The target is the chemotaxis protein CheW from Spartinivicinus.

Target sequence: MITTHQPAAPEQKTLATLVEGRYVLHFMVADVQCCLPVDHIKRIITLADLFKTPKAPSYMVGMLNLHGQAIPIIDPCMYLQLGTPKPYSIETTIIICRYNKHLFGIAVGQVMDIDILGSENLQYIESKHSPFIGTVNFNKTISFILDVKYLAQSCETI

Starting minibinder sequence: NTPYGKLKGYERYEQFKPLMEDNGFTEEQIEKLKPDEELTEEEQDARFQEGLSQFMETILANQ

Every structure here is computed, and every statement about binding is inferred from those models, not measured.

The first mutant, F16->Y, underperforms the starting design in silico by a wide margin. F16, on the binder's first helix, lies against the target's Y23, V38 and I114, whereas the tyrosine version cannot be placed reliably on the target. The only addition is a hydroxyl, which suggests that this largely nonpolar patch lacks either the room or a hydrogen-bonding partner for it.

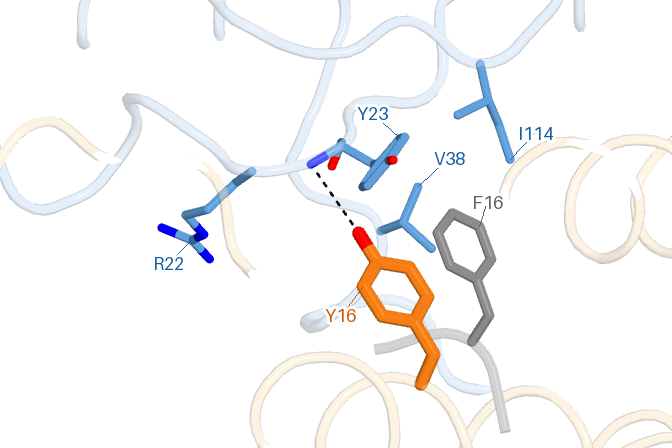
F16->Y near target Y23, V38 and I114, with the old side chain gray, the new one orange and target residues blue. Each close-up shows one of several predicted models, with close polar atoms joined by dashes; the text counts only contacts that most of the models share.

With N23->Q, predicted binding is sharply reduced. The binder's N23, also on helix 1, hydrogen bonds to the backbone of target K42 and I44 and rests against R43. The mutant's binding mode is uncertain. Glutamine offers the same amide one carbon farther out, and since backbone partners can hardly move to meet it, the extra length probably spoils the fit.

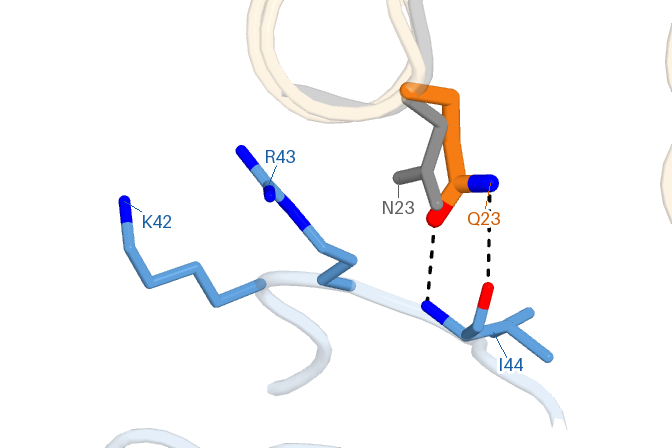
N23->Q beside target K42, R43 and I44.

The predicted effect of T26->S/Q49->R/Q54->E is negative. Binder position 26 is in a loop and positions 49 and 54 are on helix 3, and none keeps in contact with the target before or after. The contacts do not explain the loss, so the starting design remains the incumbent, the best design so far.

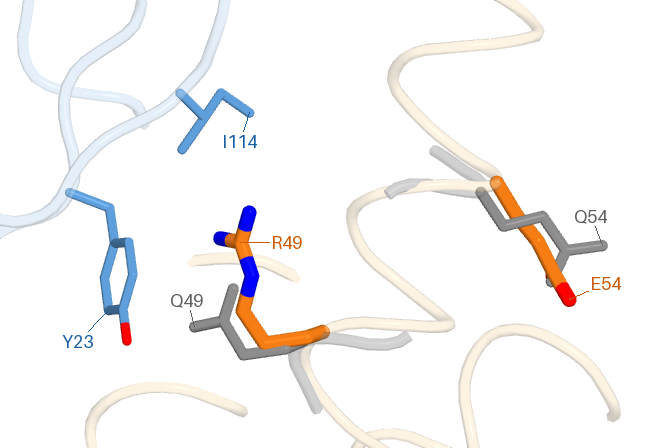
Q49->R and Q54->E, shown with target Y23 and I114.

P18->I/L19->Y/E38->D is predicted to be severely damaging. Of these binder residues, only L19 on helix 1 engages the target, fitting against V38 and I41. The mutant yields no trustworthy complex. A larger, more polar ring on that aliphatic patch is a plausible cause, but replacing the proline could also reshape the helix, and the loop replacement is not tested separately.

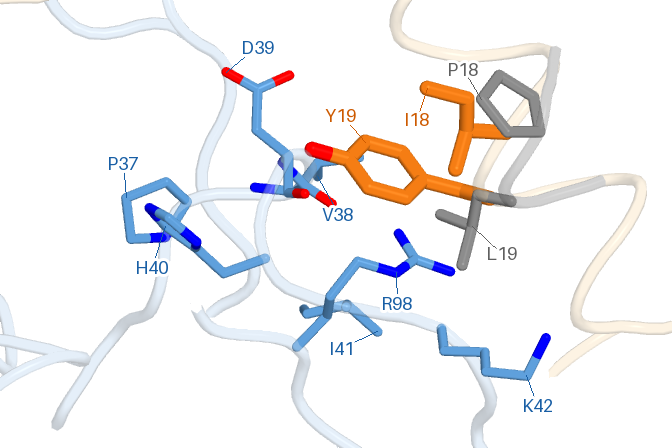
L19->Y and P18->I, laid onto the earlier design's pose near target V38, D39, I41 and K42.

L60->F is expected to be a much weaker binder. L60 sits near the end of helix 3 and touches target V111; with phenylalanine there, the models do not settle on a convincing arrangement. Both side chains are hydrophobic, so the trouble is more likely the ring's bulk and rigid shape.

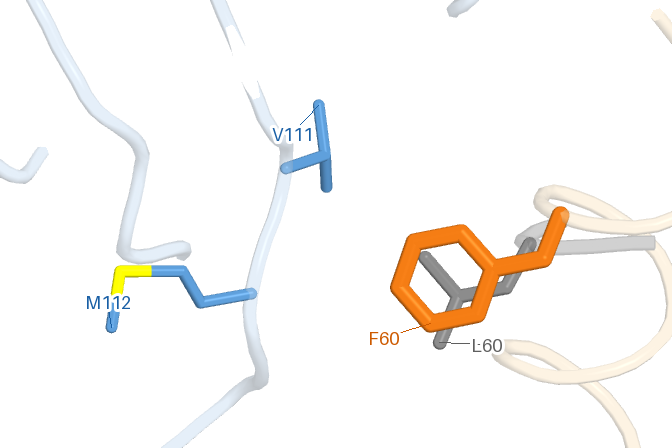
L60->F next to target V111 and M112.

D22->Q also has a strongly negative predicted effect. The binder's D22, on helix 1, leans on target K42, forms salt bridges with K42 and R98, and hydrogen bonds through its backbone to R43. No dependable pose emerges for the mutant. A neutral amide cannot make salt bridges, which points to the negative charge as important, although glutamine's extra length may contribute.

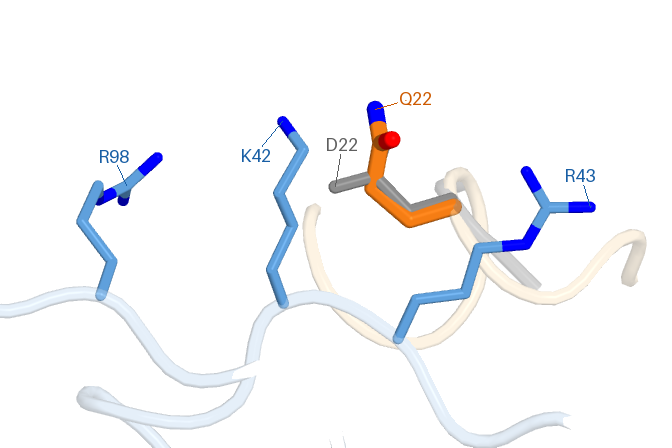
D22->Q among target K42, R43 and R98.

For L19->W/N23->Y, predicted binding falls steeply. Large aromatics replace both the leucine that meets target V38 and I41 and the asparagine that bonds to the target's backbone, and the resulting complex is too uncertain to interpret. Crowding and lost hydrogen bonds are both reasonable explanations, and either replacement might suffice.

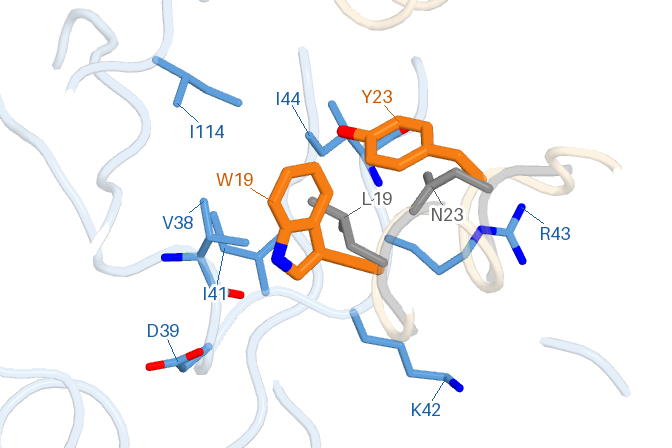
L19->W and N23->Y, laid onto the earlier design's pose near target V38, I41, K42, R43 and I44.

D22->W/N23->W falls far short of the incumbent in silico. It removes the carboxylate that pairs with target K42 and R98 along with the amide that reaches the backbone of K42 and I44, and no credible docking remains. This stretch of the target offers charges and backbone polar groups, which bulky indoles seem poorly suited to satisfy.

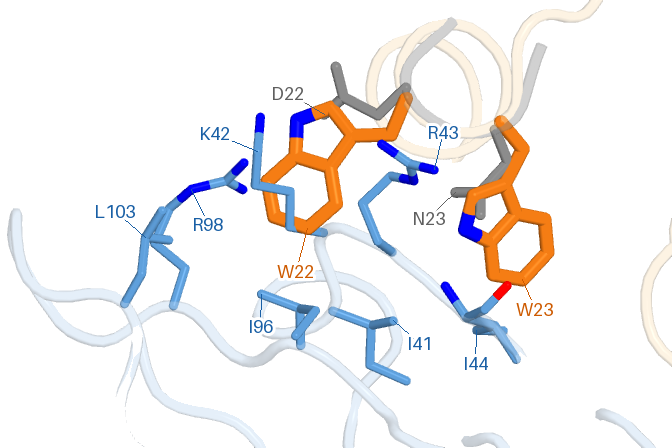
N23->W and D22->W, laid onto the earlier design's pose near target K42, R43, I44 and R98.

Q54->E alone is predicted to be advantageous, and becomes the incumbent. Neither glutamine nor glutamate makes a lasting target contact from this helix 3 position, so any benefit is presumably indirect, perhaps through overall charge or helix stability. The result suggests that the earlier loss with T26->S/Q49->R/Q54->E came from one or both of the other replacements, or from the combination.

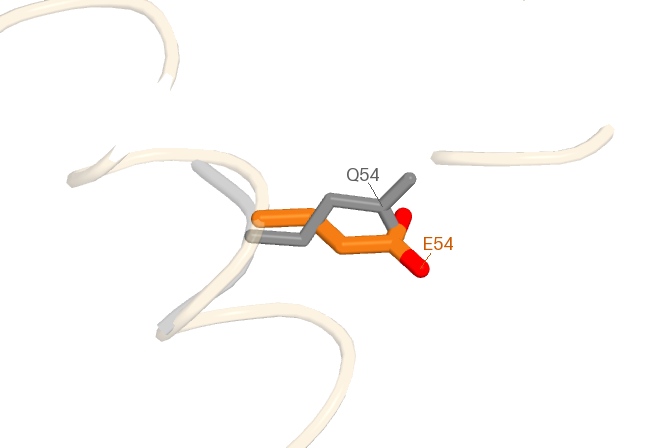
Q54->E, with no target residue close enough to be drawn.

Q15->I/F16->N/L19->R has a heavily negative predicted effect. In the incumbent, Q15 touches target R22 and hydrogen bonds to the backbone of target Y23, while F16 and L19 cover the patch formed by Y23, V38, I41 and I114. The mutant has no well-defined place on the target. It reverses the chemistry of this face of helix 1, putting a nonpolar group where a hydrogen bond was and polar groups against hydrophobic surface, though the blame cannot be divided.

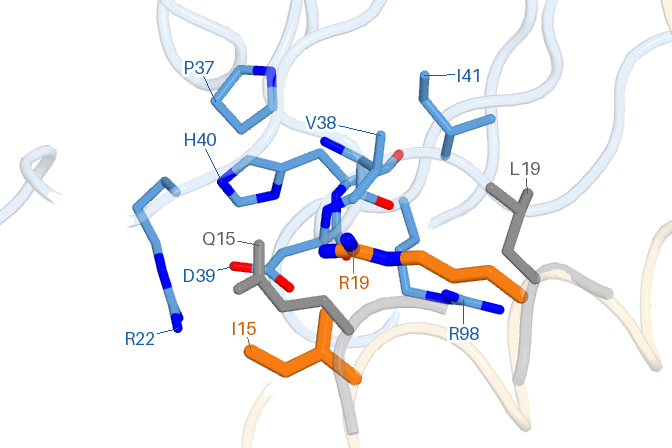
L19->R and Q15->I, laid onto the earlier design's pose near target R22, V38, D39 and I41.

F16->L/Q49->E outperforms the incumbent in silico and takes its place. Where F16 reached target Y23, V38 and I114, the smaller L16 holds steadily only to Y23 in this model, and binder position 49 stays clear of the target. An aromatic ring is therefore dispensable at position 16, and the outcomes for leucine, tyrosine and asparagine are consistent with a preference for a nonpolar side chain. The contacts do not account for the gain, which could come from either replacement.

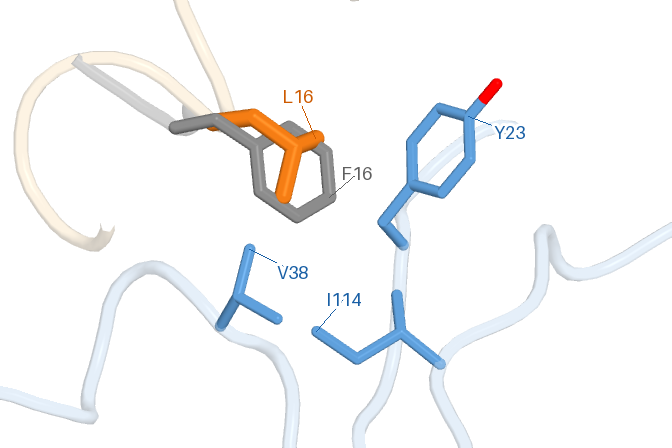
F16->L facing target Y23, V38 and I114.

L52->W/L60->M/Q63->L is expected to be a far weaker binder. On helix 3, L52 touched target Y23 and I114; W52 keeps I114 and hydrogen bonds to D113. M60 gives up the contact with V111. At the binder's tip, Q63 only grazed target I44, T46 and T93, while L63 settles against I45, T46 and T93.

Elsewhere, binder Q15 loses its contact with target R22, and binder L16 and F48 both come away from target Y23. The replacements may shift the binder so that new contacts along helix 3 cost it the more valuable ones around that tyrosine.

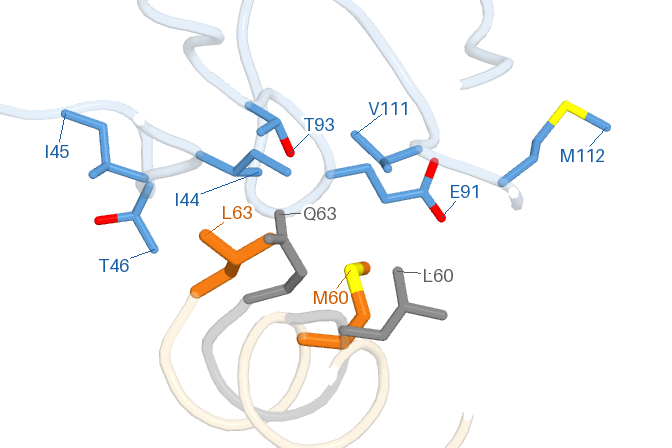
Q63->L and L60->M near target I45, T46, T93 and V111.

Predicted binding is improved by L7->E/L33->I/L60->K, and all three replacements are carried forward. Binder positions 7 and 33, on helices 1 and 2, remain off the interface. K60 trades leucine's contact with target V111 for contact with M112, a hydrogen bond to the M112 backbone and a salt bridge with D113. Lysine suits such a site because its flexible chain can lie along the surface and end in a charge, which phenylalanine and methionine lack. It is the likeliest source of the gain, but no mutant isolates it.

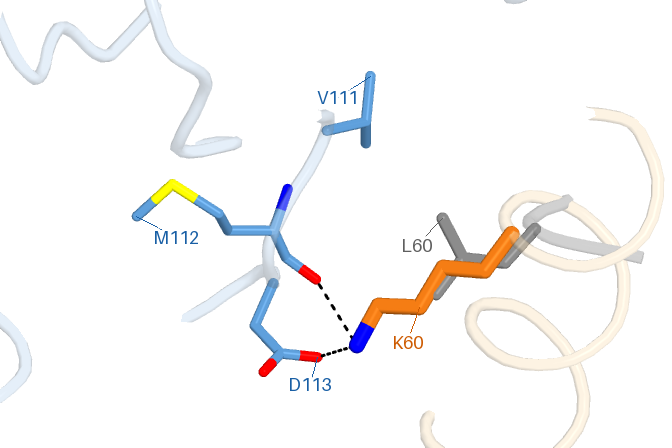
L60->K alongside target V111, M112 and D113.

Q15->Y/N23->Q is predicted to be highly damaging. Binder Q15 hydrogen bonded to the backbone of target G21 and Y23 and touched R22; Y15 lies against D39 instead. Binder Q23 retains the bond to the I44 backbone but loses K42 and R43.

The neighbors move too: binder L19 leaves target V38 for R43, and binder D22 switches its salt bridge from K42 to R43. Helix 1 appears to slip once its backbone anchors are disturbed. Since N23->Q was already harmful alone, the tyrosine's own cost is unclear.

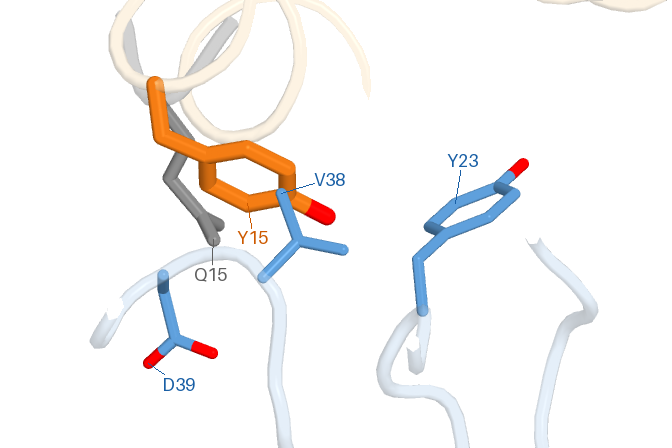
Q15->Y near target Y23, V38 and D39, with the old binder laid onto the new pose.

G9->A leaves predicted binding essentially unchanged and is not adopted. This helix 1 position makes no regular contact with the target in either form. Alanine generally favors a helix more than glycine does, but any such benefit does not show here.

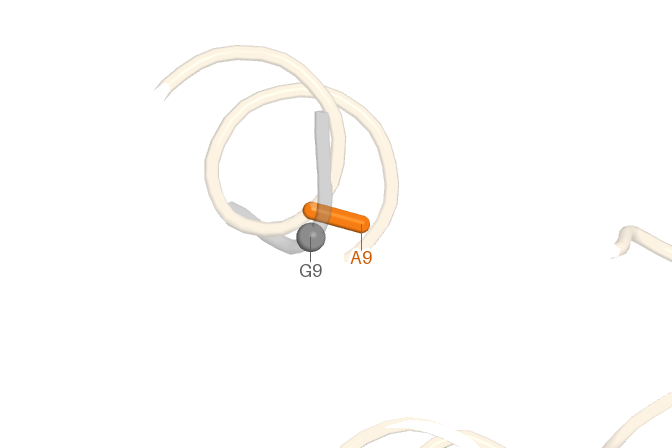
G9->A, with no target residue near enough to show.

N23->K/F48->Q/L52->M badly underperforms in silico. The incumbent uses N23 for its bonds to the backbone of target K42 and I44, and F48 and L52 on helix 3 to cover Y23 and I114, respectively. The mutant's placement is unreliable. Lysine brings a long, positive side chain next to target K42 and R43, and glutamine removes an aromatic partner for Y23. Either could matter, and the methionine's role is unknown.

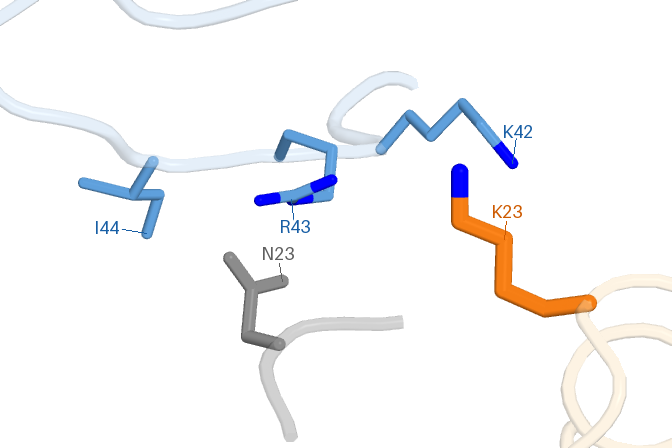
N23->K, laid onto the earlier design's pose beside target K42, R43 and I44.

K6->L/G9->A is predicted to be tolerated, with no clear gain, so the incumbent stands. Both helix 1 positions stay away from the target, which fits their indifference to the change.

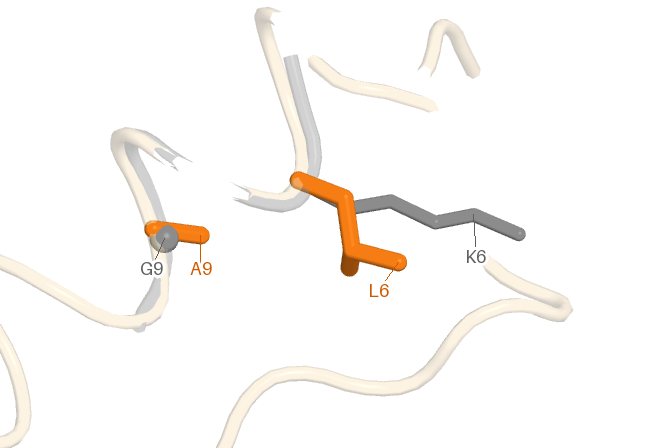
K6->L and G9->A, with no target residue close enough to be drawn.

K17->A/E27->K performs about as well as the incumbent in silico and is not kept. Neither site, on helices 1 and 2 respectively, engages the target. A hydrogen bond appears between the backbone of binder N62 and target T46, far from the replacements, but brings no evident advantage.

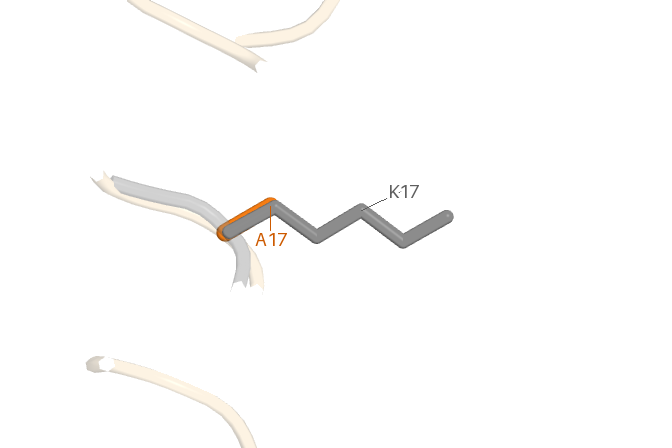
K17->A, with no target residue near enough to show.

For E27->K alone, the predicted effect is likewise neutral. The position remains out of contact with the target and accepts a reversal of charge, so making the binder more negative or positive does not by itself dictate the outcome.

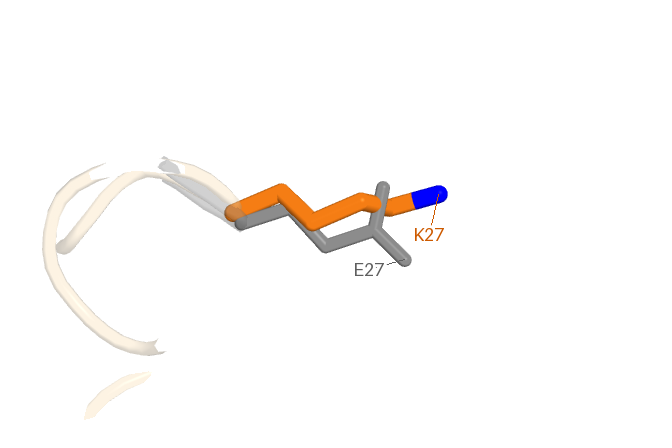
E27->K, with no target residue close enough to be drawn.

The best design overall carries L7->E/F16->L/L33->I/Q49->E/Q54->E/L60->K and is expected to be a much stronger binder than the starting design. Its interface is modelled with confidence, with binder L16 touching both target Y23 and I114, and binder Q63 hydrogen bonding to target T93.

Final sequence: NTPYGKEKGYERYEQLKPLMEDNGFTEEQIEKIKPDEELTEEEQDARFEEGLSEFMETIKANQ

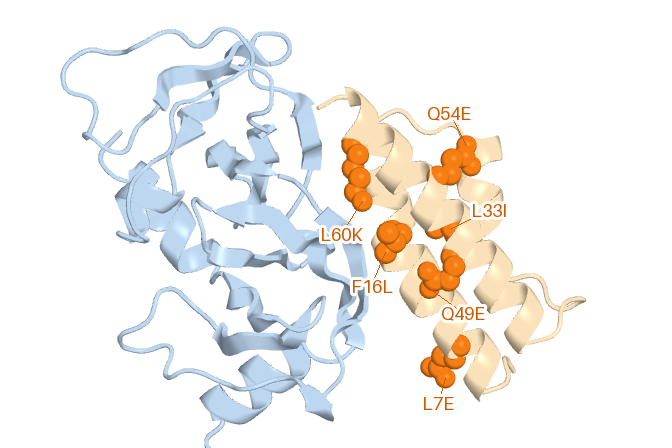
The final complex, with the target pale blue, the binder pale orange and side chains that differ from the start as orange spheres.

The predictions favor a binder that reaches the exposed backbone of CheW with polar side chains of the right length. The best-supported requirements are an aspartate at binder position 22, paired with target K42 and R98, and an asparagine at 23, bonded to the backbone of K42 and I44. Glutamine fares very poorly at either. At position 15, glutamine makes a similar anchor to the backbone of target G21 and Y23, though it is only ever replaced along with other residues.

The target's hydrophobic surface is best covered, in these models, by leucines at binder positions 16 and 19, facing Y23, I114, V38 and I41, and by nonpolar residues along helix 3: F48 on Y23, L52, F55 and M56 around I114, and I59 on I44. Binder R12 also lies against Y23, but like F55, M56 and I59 it is never varied. At position 60, the favored design has a lysine reaching target M112 and D113, and away from the interface it keeps glutamate at 54, which helps for reasons the contacts do not show.

The predictions argue against tyrosine at binder position 16 and phenylalanine at 60. Less directly, they discourage large aromatics at 15, 19, 22, 23 and 52, polar replacements on the hydrophobic face, and new contacts gained at the expense of those around target Y23.